# Substitutions in a minibinder against Mailhella RecO

The binder covers a stretch of strands and neighbouring loops on the DNA repair protein RecO from Mailhella, where exposed aromatic side chains lie among arginines. It is a 72-residue minibinder that meets this surface mainly through its second and third helices and third strand.

Target sequence: MQWTDDALVLRIGKFREADLWVRLLAREKGLVTAFAFGGSRSRRRFTGCLDVYNRIRASAAYSRDGRFLNLQEATLLAGPERLRRDWRRQGMAANCVCFLEAMGVPPDNAQAGYALMHGMFQLLEEEAVLSPVMPVLFRFRLAAEQGYAPELKVCARCGRALSGVEQAHFLVGEGAVCCPSCRRPGDMSLFLGQEALDVLGKVKEYSPQSWGRLDPSPEGARQAARLIDAFVRYHLGLEWANGRFKAM

Starting binder: SLFGYTVEELKAMSREELEKVFKKALSSMFDVKNENDITVDVSEDKSELIMKLGGETSQFDVDLLIEAFSNA

Folding the sequences together gives this model.
Amino acid sequence: MQWTDDALVLRIGKFREADLWVRLLAREKGLVTAFAFGGSRSRRRFTGCLDVYNRIRASAAYSRDGRFLNLQEATLLAGPERLRRDWRRQGMAANCVCFLEAMGVPPDNAQAGYALMHGMFQLLEEEAVLSPVMPVLFRFRLAAEQGYAPELKVCARCGRALSGVEQAHFLVGEGAVCCPSCRRPGDMSLFLGQEALDVLGKVKEYSPQSWGRLDPSPEGARQAARLIDAFVRYHLGLEWANGRFKAM
Amino acid sequence: SLFGYTVEELKAMSREELEKVFKKALSSMFDVKNENDITVDVSEDKSELIMKLGGETSQFDVDLLIEAFSNA
């Protein structure tokens, strides 16, 4: 079966002198790995397309026995240059890619995963100054899109609204947010000021390409990052080590 | 799944069983008619696969192969 889809090139490598494998995040098809036989030498089928971070329109077909995917042709839709030239931006992109791969992309949520990664590549391409917190914010947003992130609008214990509150607490053991009056002696919790709650809420609401406008203070960013790190580690069971996310 | 194995099962296989499974998958991929024309060796740490076919040596990352063939 043959298909055409818009895709982001996440990883690429040679497995033979002329032959490539390409890891794609396809808008409709999700995370796929395709083989481009002769791809390192092709001047027509893949002109300018097969490089990491490119957005392409890819045409692919499964083998006769359905065991692997052949990349047949590609057209370049966008080739980010600042992202490609800057090792810090590349490190941020790689971290986001590793997290997305560790979480997986459910087939019924492929378009959302594509949109988020595309938005991150746009952010990493277009913003002149980037906070190192951006990959951490991506983890929270992707988790939210897949139904895992904690509720931020109401207290997990009493149900009161958290809009406009000056402080809240992330309950590490429960993976949930509560208002100050619901925190108990002995709870292992992380403090969240109003700015951190606002950042987390906006990350859930707005596309990544607009996150340059968030501009949280260092303290607000640290509080948000601490919540996200604890949630990812203890409730998603993932840890960043040695250039990858490892399952517990 | 590849030949009825899940990703988790493939990752847990012995080196020798992985060699057998991938020899079958790669023989199909490259339309190998005679099993004596292809050799497949998996490294001791199960990170790399070396295939020899038609006088050419090919190298694969085992984890990437598992994921690529499990999409079927």
């Amino acid at each position: 079966m043959q298909w055409t889809d818009d895709a982001l090139v996440l990883r690429i490598g040679k497995f033979r002198e002329a032959d490539l494998w390409v890891r794609l995040l396809a808008r409709e098809k999700g995370l796929v790995t395709a083989f481009a036989f002769g791809g390192s030498r092709s001047r027509r089928r893949f002109t300018g397309c097969l490089d990491v971070y490119n957005r392409i329109r890819a045409s692919a077909a499964y083998s006769r026995d359905g065991r692997f995917l052949n990349l047949q042709e590609a057209t370049l839709l966008a080739g980010p240059e600042r992202l490609r030239r800057d090792w810090r931006r590349q490190g941020m992109a790689a971290n986001c890619v590793c997290f997305l791969e560790a979480m997986g992309v459910p087939p019924d949520n492929a378009q959302a995963g594509y949109a988020l990664m595309h938005g991150m590549f746009q952010l990493l391409e277009e913003e002149a100054v980037l906070s190192p917190v951006m990959p951490v914010l991506f983890r929270f947003r992707l988790a939210a899109e897949q139904g895992y992130a904690p509720e931020l609008k109401v207290c997990a214990r009493c149900g009161r609204a958290l809009s406009g509150v000056e402080q809240a607490h992330f309950l590490v053991g429960e993976g949930a947010v509560c208002c100050p009056s619901c925190r108990r002696p002995g709870d292992m919790s992380l403090f969240l000021g109003q700015e951190a709650l606002d950042v987390l809420g906006k990350v859930k609401e707005y596309s990544p390409q607009s996150w340059g406008r968030l501009d949280p203070s260092p303290e607000g960013a640290r509080q948000a990052a601490r919540l996200i790190d604890a949630f990812v580690r203890y409730h998603l069971g993932l840890e960043w080590a040695n250039g990858r996310f490892k399952a517990m | 799944s590849l030949f009825g194995y899940t990703v988790e099962e493939l990752k847990a296989m012995s080196r020798e069983e992985l060699e057998k499974v991938f020899k079958k998958a790669l023989s199909s991929m490259f339309d190998v008619k005679n099993e004596n024309d292809i050799t497949v060796d998996v490294s001791e740490d199960k990170s790399e696969l070396i295939m020899k076919l038609g006088g050419e040596t090919s190298q694969f990352d085992v984890d990437l192969l598992i994921e690529a063939f499990s999409n079927a």

All structures here are computed, and every statement about binding rests on prediction, with nothing measured. Each step makes substitutions in the running best, initially the starting binder, and is judged against it.

1. N71->Q + A72->N changes the binder's C-terminus, where N71 only grazes target R23, L31, V32, T33 and Y62, and A72 rests on target R67. The variant is predicted to bind far more tightly and becomes the running best. Q71 lies against target V32, T33 and Y62 and hydrogen-bonds to the T33 backbone, while N72 meets Y62 and bonds to the G66 backbone. These amides probably anchor the terminus, though their shares cannot be separated.

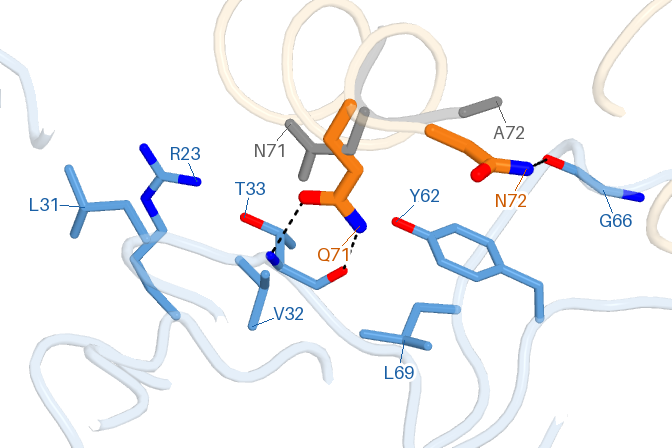
N71->Q + A72->N near target T33, Y62 and G66, with old side chains gray, new ones orange and target residues blue. In every panel, a dashed line is a polar contact in that particular model; a bond that most other predictions lack is treated as absent in the text.

2. S28->A + L64->Y replaces a serine hydrogen-bonded to target D65 and a leucine lying on target W21. If we introduce the pair, we can expect much looser binding, so it is dropped. Y64 reaches target W21 and R23 and hydrogen-bonds to R11 and E101, but the D65 bond disappears. Binder Q71 also leaves target T33, and binder E56 nears the like-charged target E17. These costs may outweigh the new contacts.

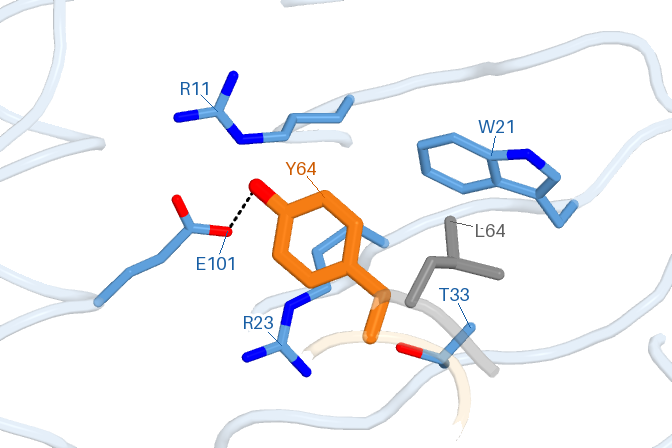
L64->Y beside target R11, W21, R23 and E101.

3. Q59->M + F60->E alters the third strand, where Q59 brushes target K14 and F15, and F60 rests against F15. The predicted effect on binding is a large reduction, and the pair is rejected. The binder cannot be placed reliably, plausibly because a carboxylate is a poor partner for an aromatic ring.

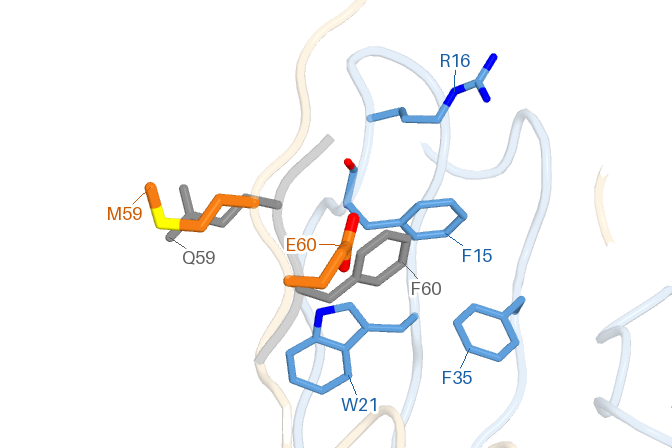
Q59->M + F60->E laid onto the earlier pose, near target F15 and W21.

4. L64->I swaps the third-helix leucine on target W21 for its isomer. With it, the modelled hold on the target tightens, and I64 is carried forward. It still touches W21, so the contacts do not explain the gain; its branching may simply fit better.

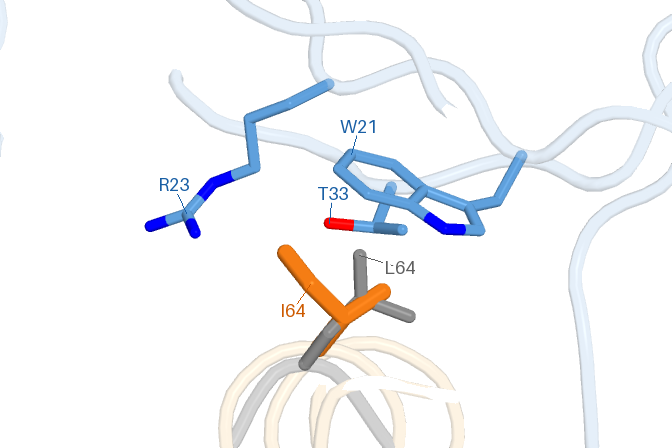
L64->I beside target W21, R23 and T33.

5. F60->H puts a smaller, more polar ring in place of the one against target F15. Taken alone, this variant is expected to bind far less tightly, and F60 stays. H60 hardly reaches F15 and the binder shifts, separating its S28 from target D65 and its Q71 from target T33 and Y62. The phenyl ring appears to help seat the whole binder.

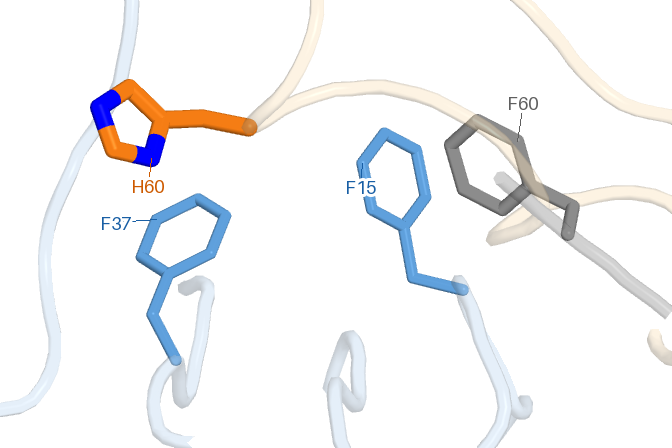
F60->H near target F15 and F37, with the old binder laid onto the new pose.

6. M29->N + N72->D changes a methionine nestled among target F35, F37 and F68, and the asparagine at target Y62 and G66. The prediction is much looser binding, and neither is kept. No dependable complex emerges. Asparagine probably suits the aromatic cluster poorly, and aspartate lacks an amide to donate a hydrogen bond.

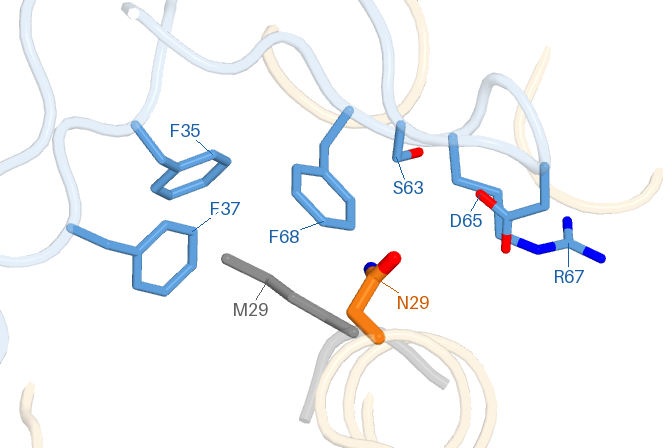
M29->N laid onto the earlier pose, among target F35, F37 and F68.

7. S58->A + E67->K replaces a serine that skims target F15 and R16 and a glutamate lying along target R23. The computed effect on binding is an improvement, giving a new running best. A58 settles against F15 and R16, and K67 forms a salt bridge with target E101 despite the nearby positive R11 and R23. Binder D61 gains a bridge to target R11 and binder I64 reaches R23, while binder D63 loses its bridge to target R244. Closer packing, better charge pairing or both could be responsible.

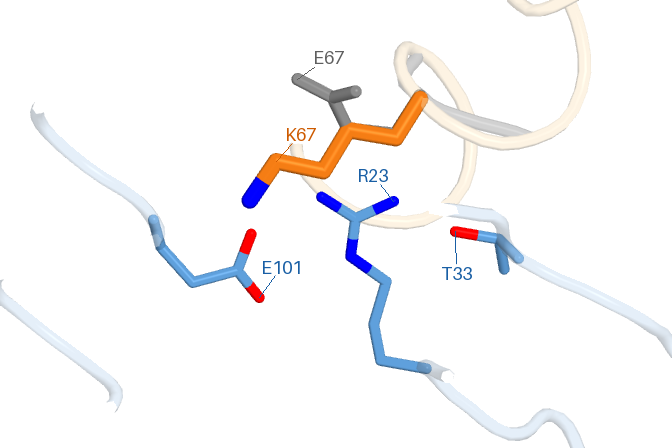
E67->K beside target R23, T33 and E101.

8. E56->W + K67->T replaces the binder's salt-bridge partners for target R16 and E101. The predicted hold loosens sharply, and the running best stands. The binder's placement becomes uncertain, perhaps because neither neutral side chain can supply the lost charge pairing.

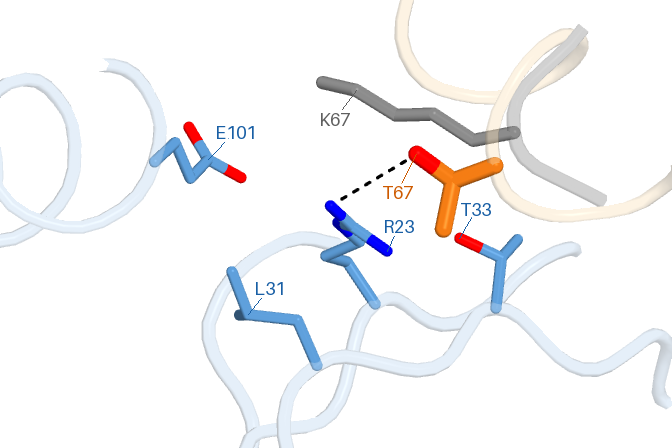
K67->T near target R23, T33 and E101.

9. S28->V + F30->M changes the serine bonded to target D65 and the ring against target F15, R16 and F37. The variant is predicted to bind less tightly and is set aside. V28 cannot make the hydrogen bond, M30 only brushes R16 and F37, and binder I64 loses target R23. Thinner contact at either substituted site could explain the decline.

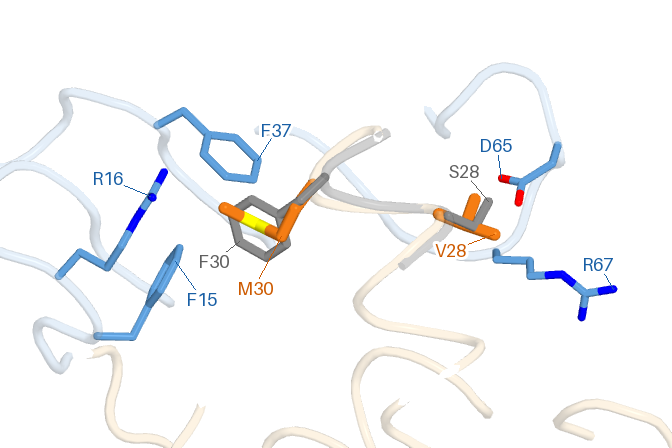
S28->V + F30->M near target F15, R16, F37 and D65.

10. L65->P replaces a third-helix leucine that makes only glancing contact with target F35. We can expect much looser binding, so L65 remains. The prediction finds no settled arrangement. Proline lacks the backbone NH needed within a helix, so the damage is probably to the binder's fold.

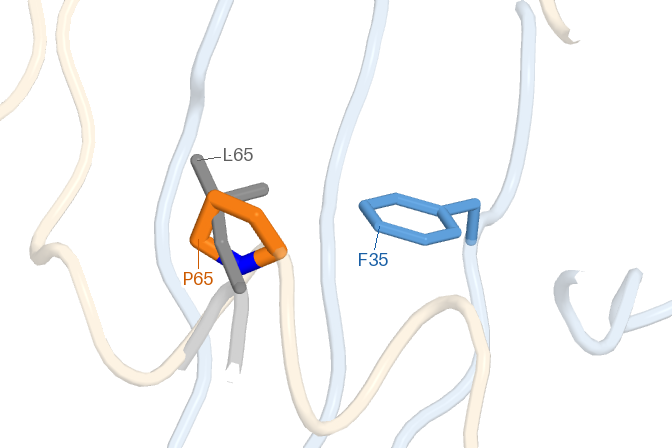
L65->P laid onto the earlier pose, near target F35.

11. A58->V + I64->V enlarges the residue on target F15 and R16 and shortens the one on target W21 and R23. The modelled effect is a large reduction in binding, and both are discarded. V58 keeps its partners, but V64 reaches only W21, and binder Q59 loses its backbone hydrogen bond to target F15. Added bulk may prise the strands apart, or the shorter side chain may leave a gap.

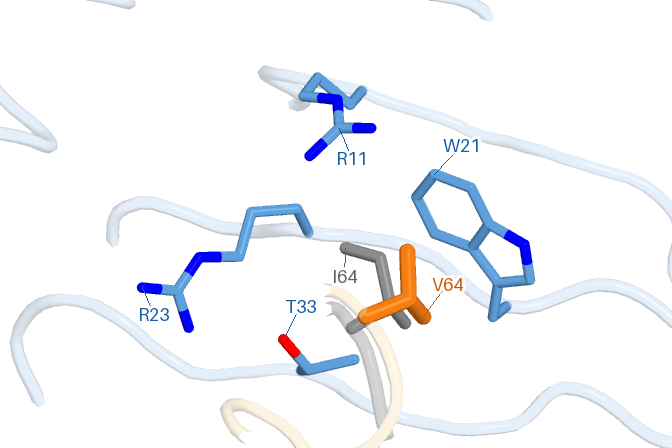
I64->V beside target W21 and R23.

12. S28->E + E56->K changes the partners of target D65 and R16. The computed hold loosens greatly, and the pair is not adopted. No trustworthy placement results. Each substitution would set like charges together, making repulsion a reasonable explanation.

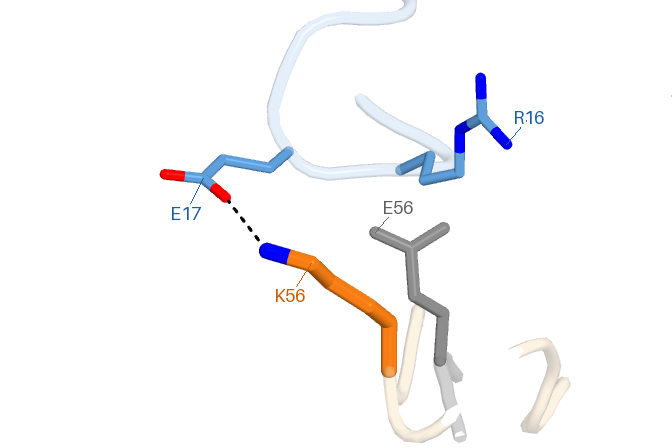
E56->K near target R16 and E17.

13. D63->E lengthens a third-helix acid that forms a salt bridge with target R11. Taken alone, the variant may well bind about as tightly as the running best, by prediction, and D63 is retained. E63 makes the same bridge, suggesting that either length serves.

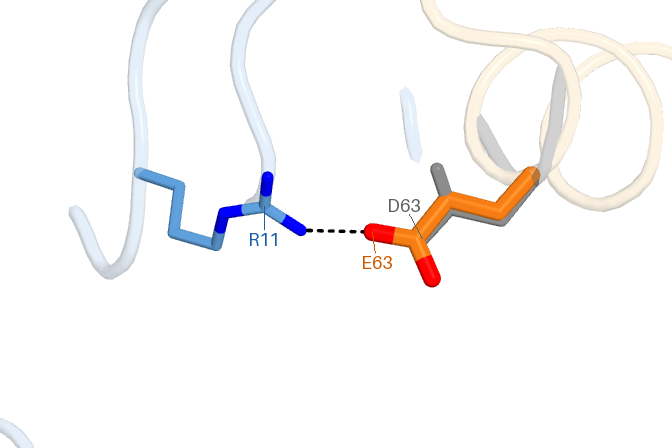
D63->E beside target R11.

14. L65->M + F69->R replaces the leucine near target F35 and the phenylalanine against target R67 and F68. Predicted binding is much looser, and the running best is unchanged. The binder sits differently, with M65 on target F15 and R69 lacking a stable partner. Trading a ring for a positive charge beside a target arginine may dislodge it.

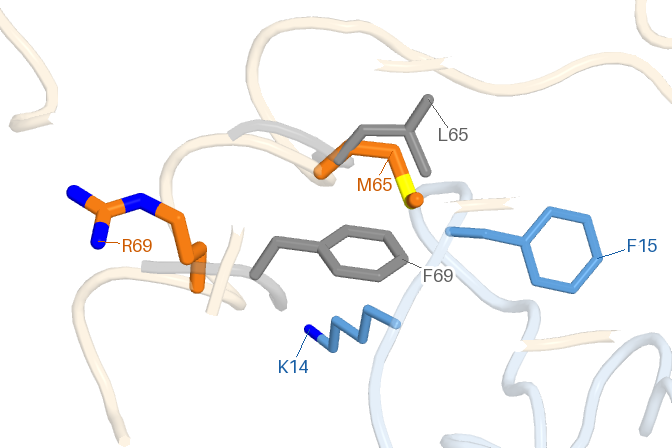
L65->M + F69->R near target K14 and F15, with the old binder laid onto the new pose.

15. K67->M + A68->I changes the lysine bridging to target E101 and the alanine against target T33 and F35. The expected effect is a large reduction in binding, so neither is carried forward. The complex cannot be modelled with confidence. Methionine cannot form the bridge, and isoleucine may be too bulky for the alanine's space.

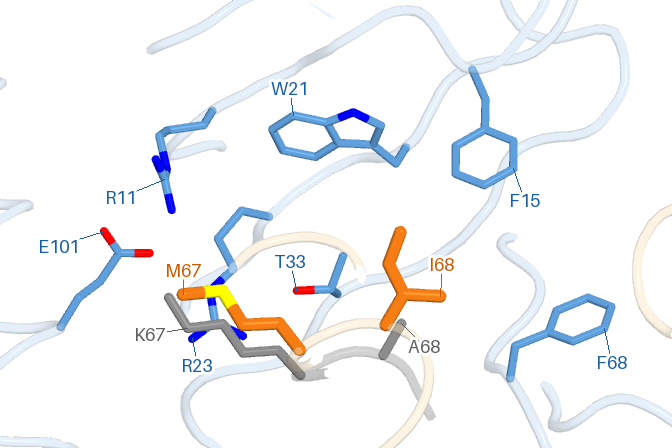
K67->M + A68->I near target R23, T33 and E101.

16. F30->V replaces the second-helix ring that touches target F15, R16 and F37. The predicted hold loosens markedly, and F30 stays. The binder has no reliable position. Valine, like methionine in step 9, probably cannot cover the surface that the broad ring does.

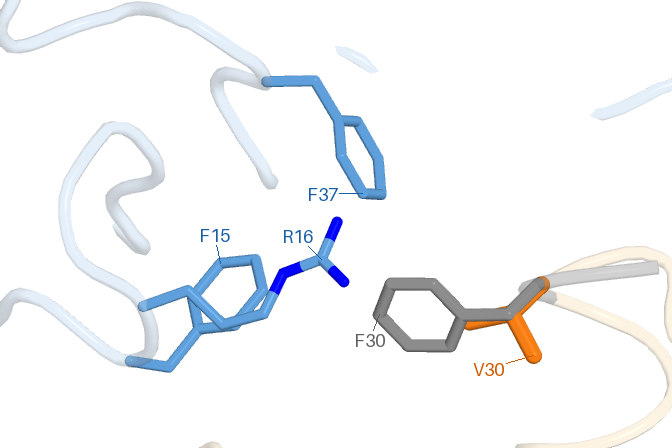
F30->V laid onto the earlier pose, near target F15, R16 and F37.

17. M29->F + Q59->F changes the methionine among target F35, F37 and F68, and the glutamine whose backbone bonds to target F15. The variant is computed to bind far less tightly and is rejected. Its docking is unresolved. A rigid ring may not fit where flexible methionine does, although F59 could also be responsible.

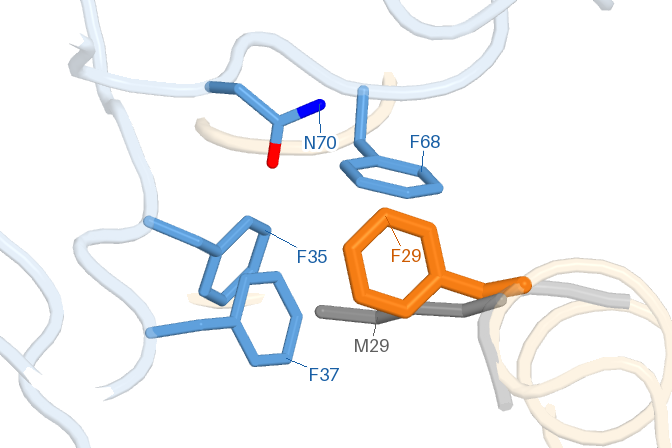
M29->F laid onto the earlier pose, among target F35, F37 and F68.

18. F60->R puts a long, positive side chain in place of the ring on target F15. We can expect much looser binding, and F60 is kept. No convincing complex forms. Together with the histidine and glutamate variants, this suggests that the site needs a nonpolar ring.

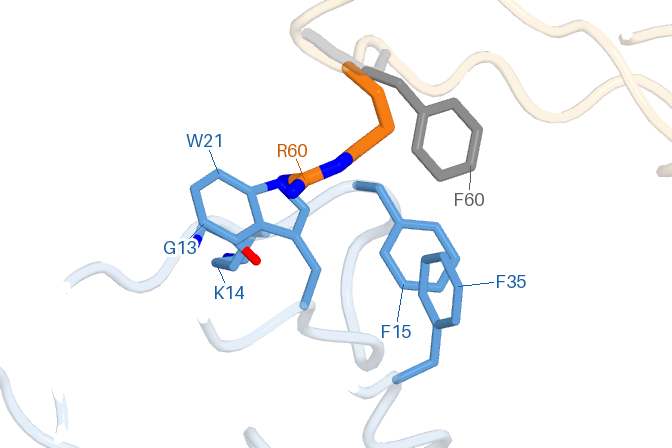
F60->R laid onto the earlier pose, near target K14, F15 and W21.

The best design overall is that of step 7, carrying S58->A + L64->I + E67->K + N71->Q + A72->N. Its interface is modelled confidently, and it is predicted to bind far more tightly than the starting binder.

Final binder: SLFGYTVEELKAMSREELEKVFKKALSSMFDVKNENDITVDVSEDKSELIMKLGGETAQFDVDILIKAFSQN

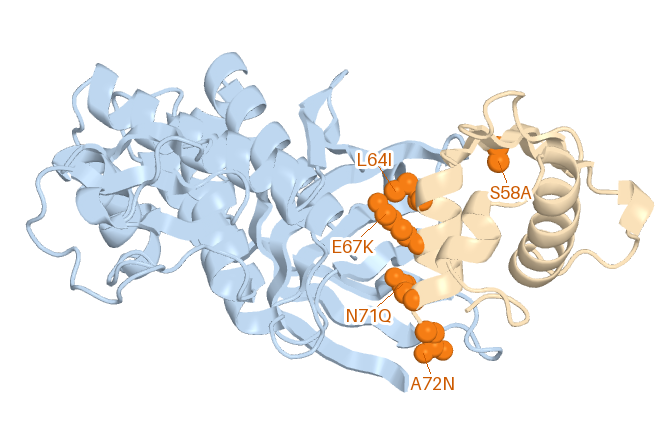
The final complex, with the target pale blue, the binder pale orange and side chains that differ from the start as orange spheres.

The predictions favor closely fitted nonpolar side chains on this target's aromatic residues. Single substitutions give the clearest support: phenylalanine at binder positions 30 and 60 around target F15, and isoleucine at 64 on target W21. Paired substitutions suggest, less firmly, keeping binder M29 and F69 at target F68 and its neighbours, and alanines at 58 and 68.

Around that core, they favor binder Q71 and N72 bonding to the target backbone, and binder S28 bonding to target D65. Binder E56 pairs with target R16, binder K67 with target E101, and either acid at 63 with target R11. They disfavor polar or charged replacements for the core rings, a small side chain at 30, proline within the third helix, and like charges facing target R16 or D65.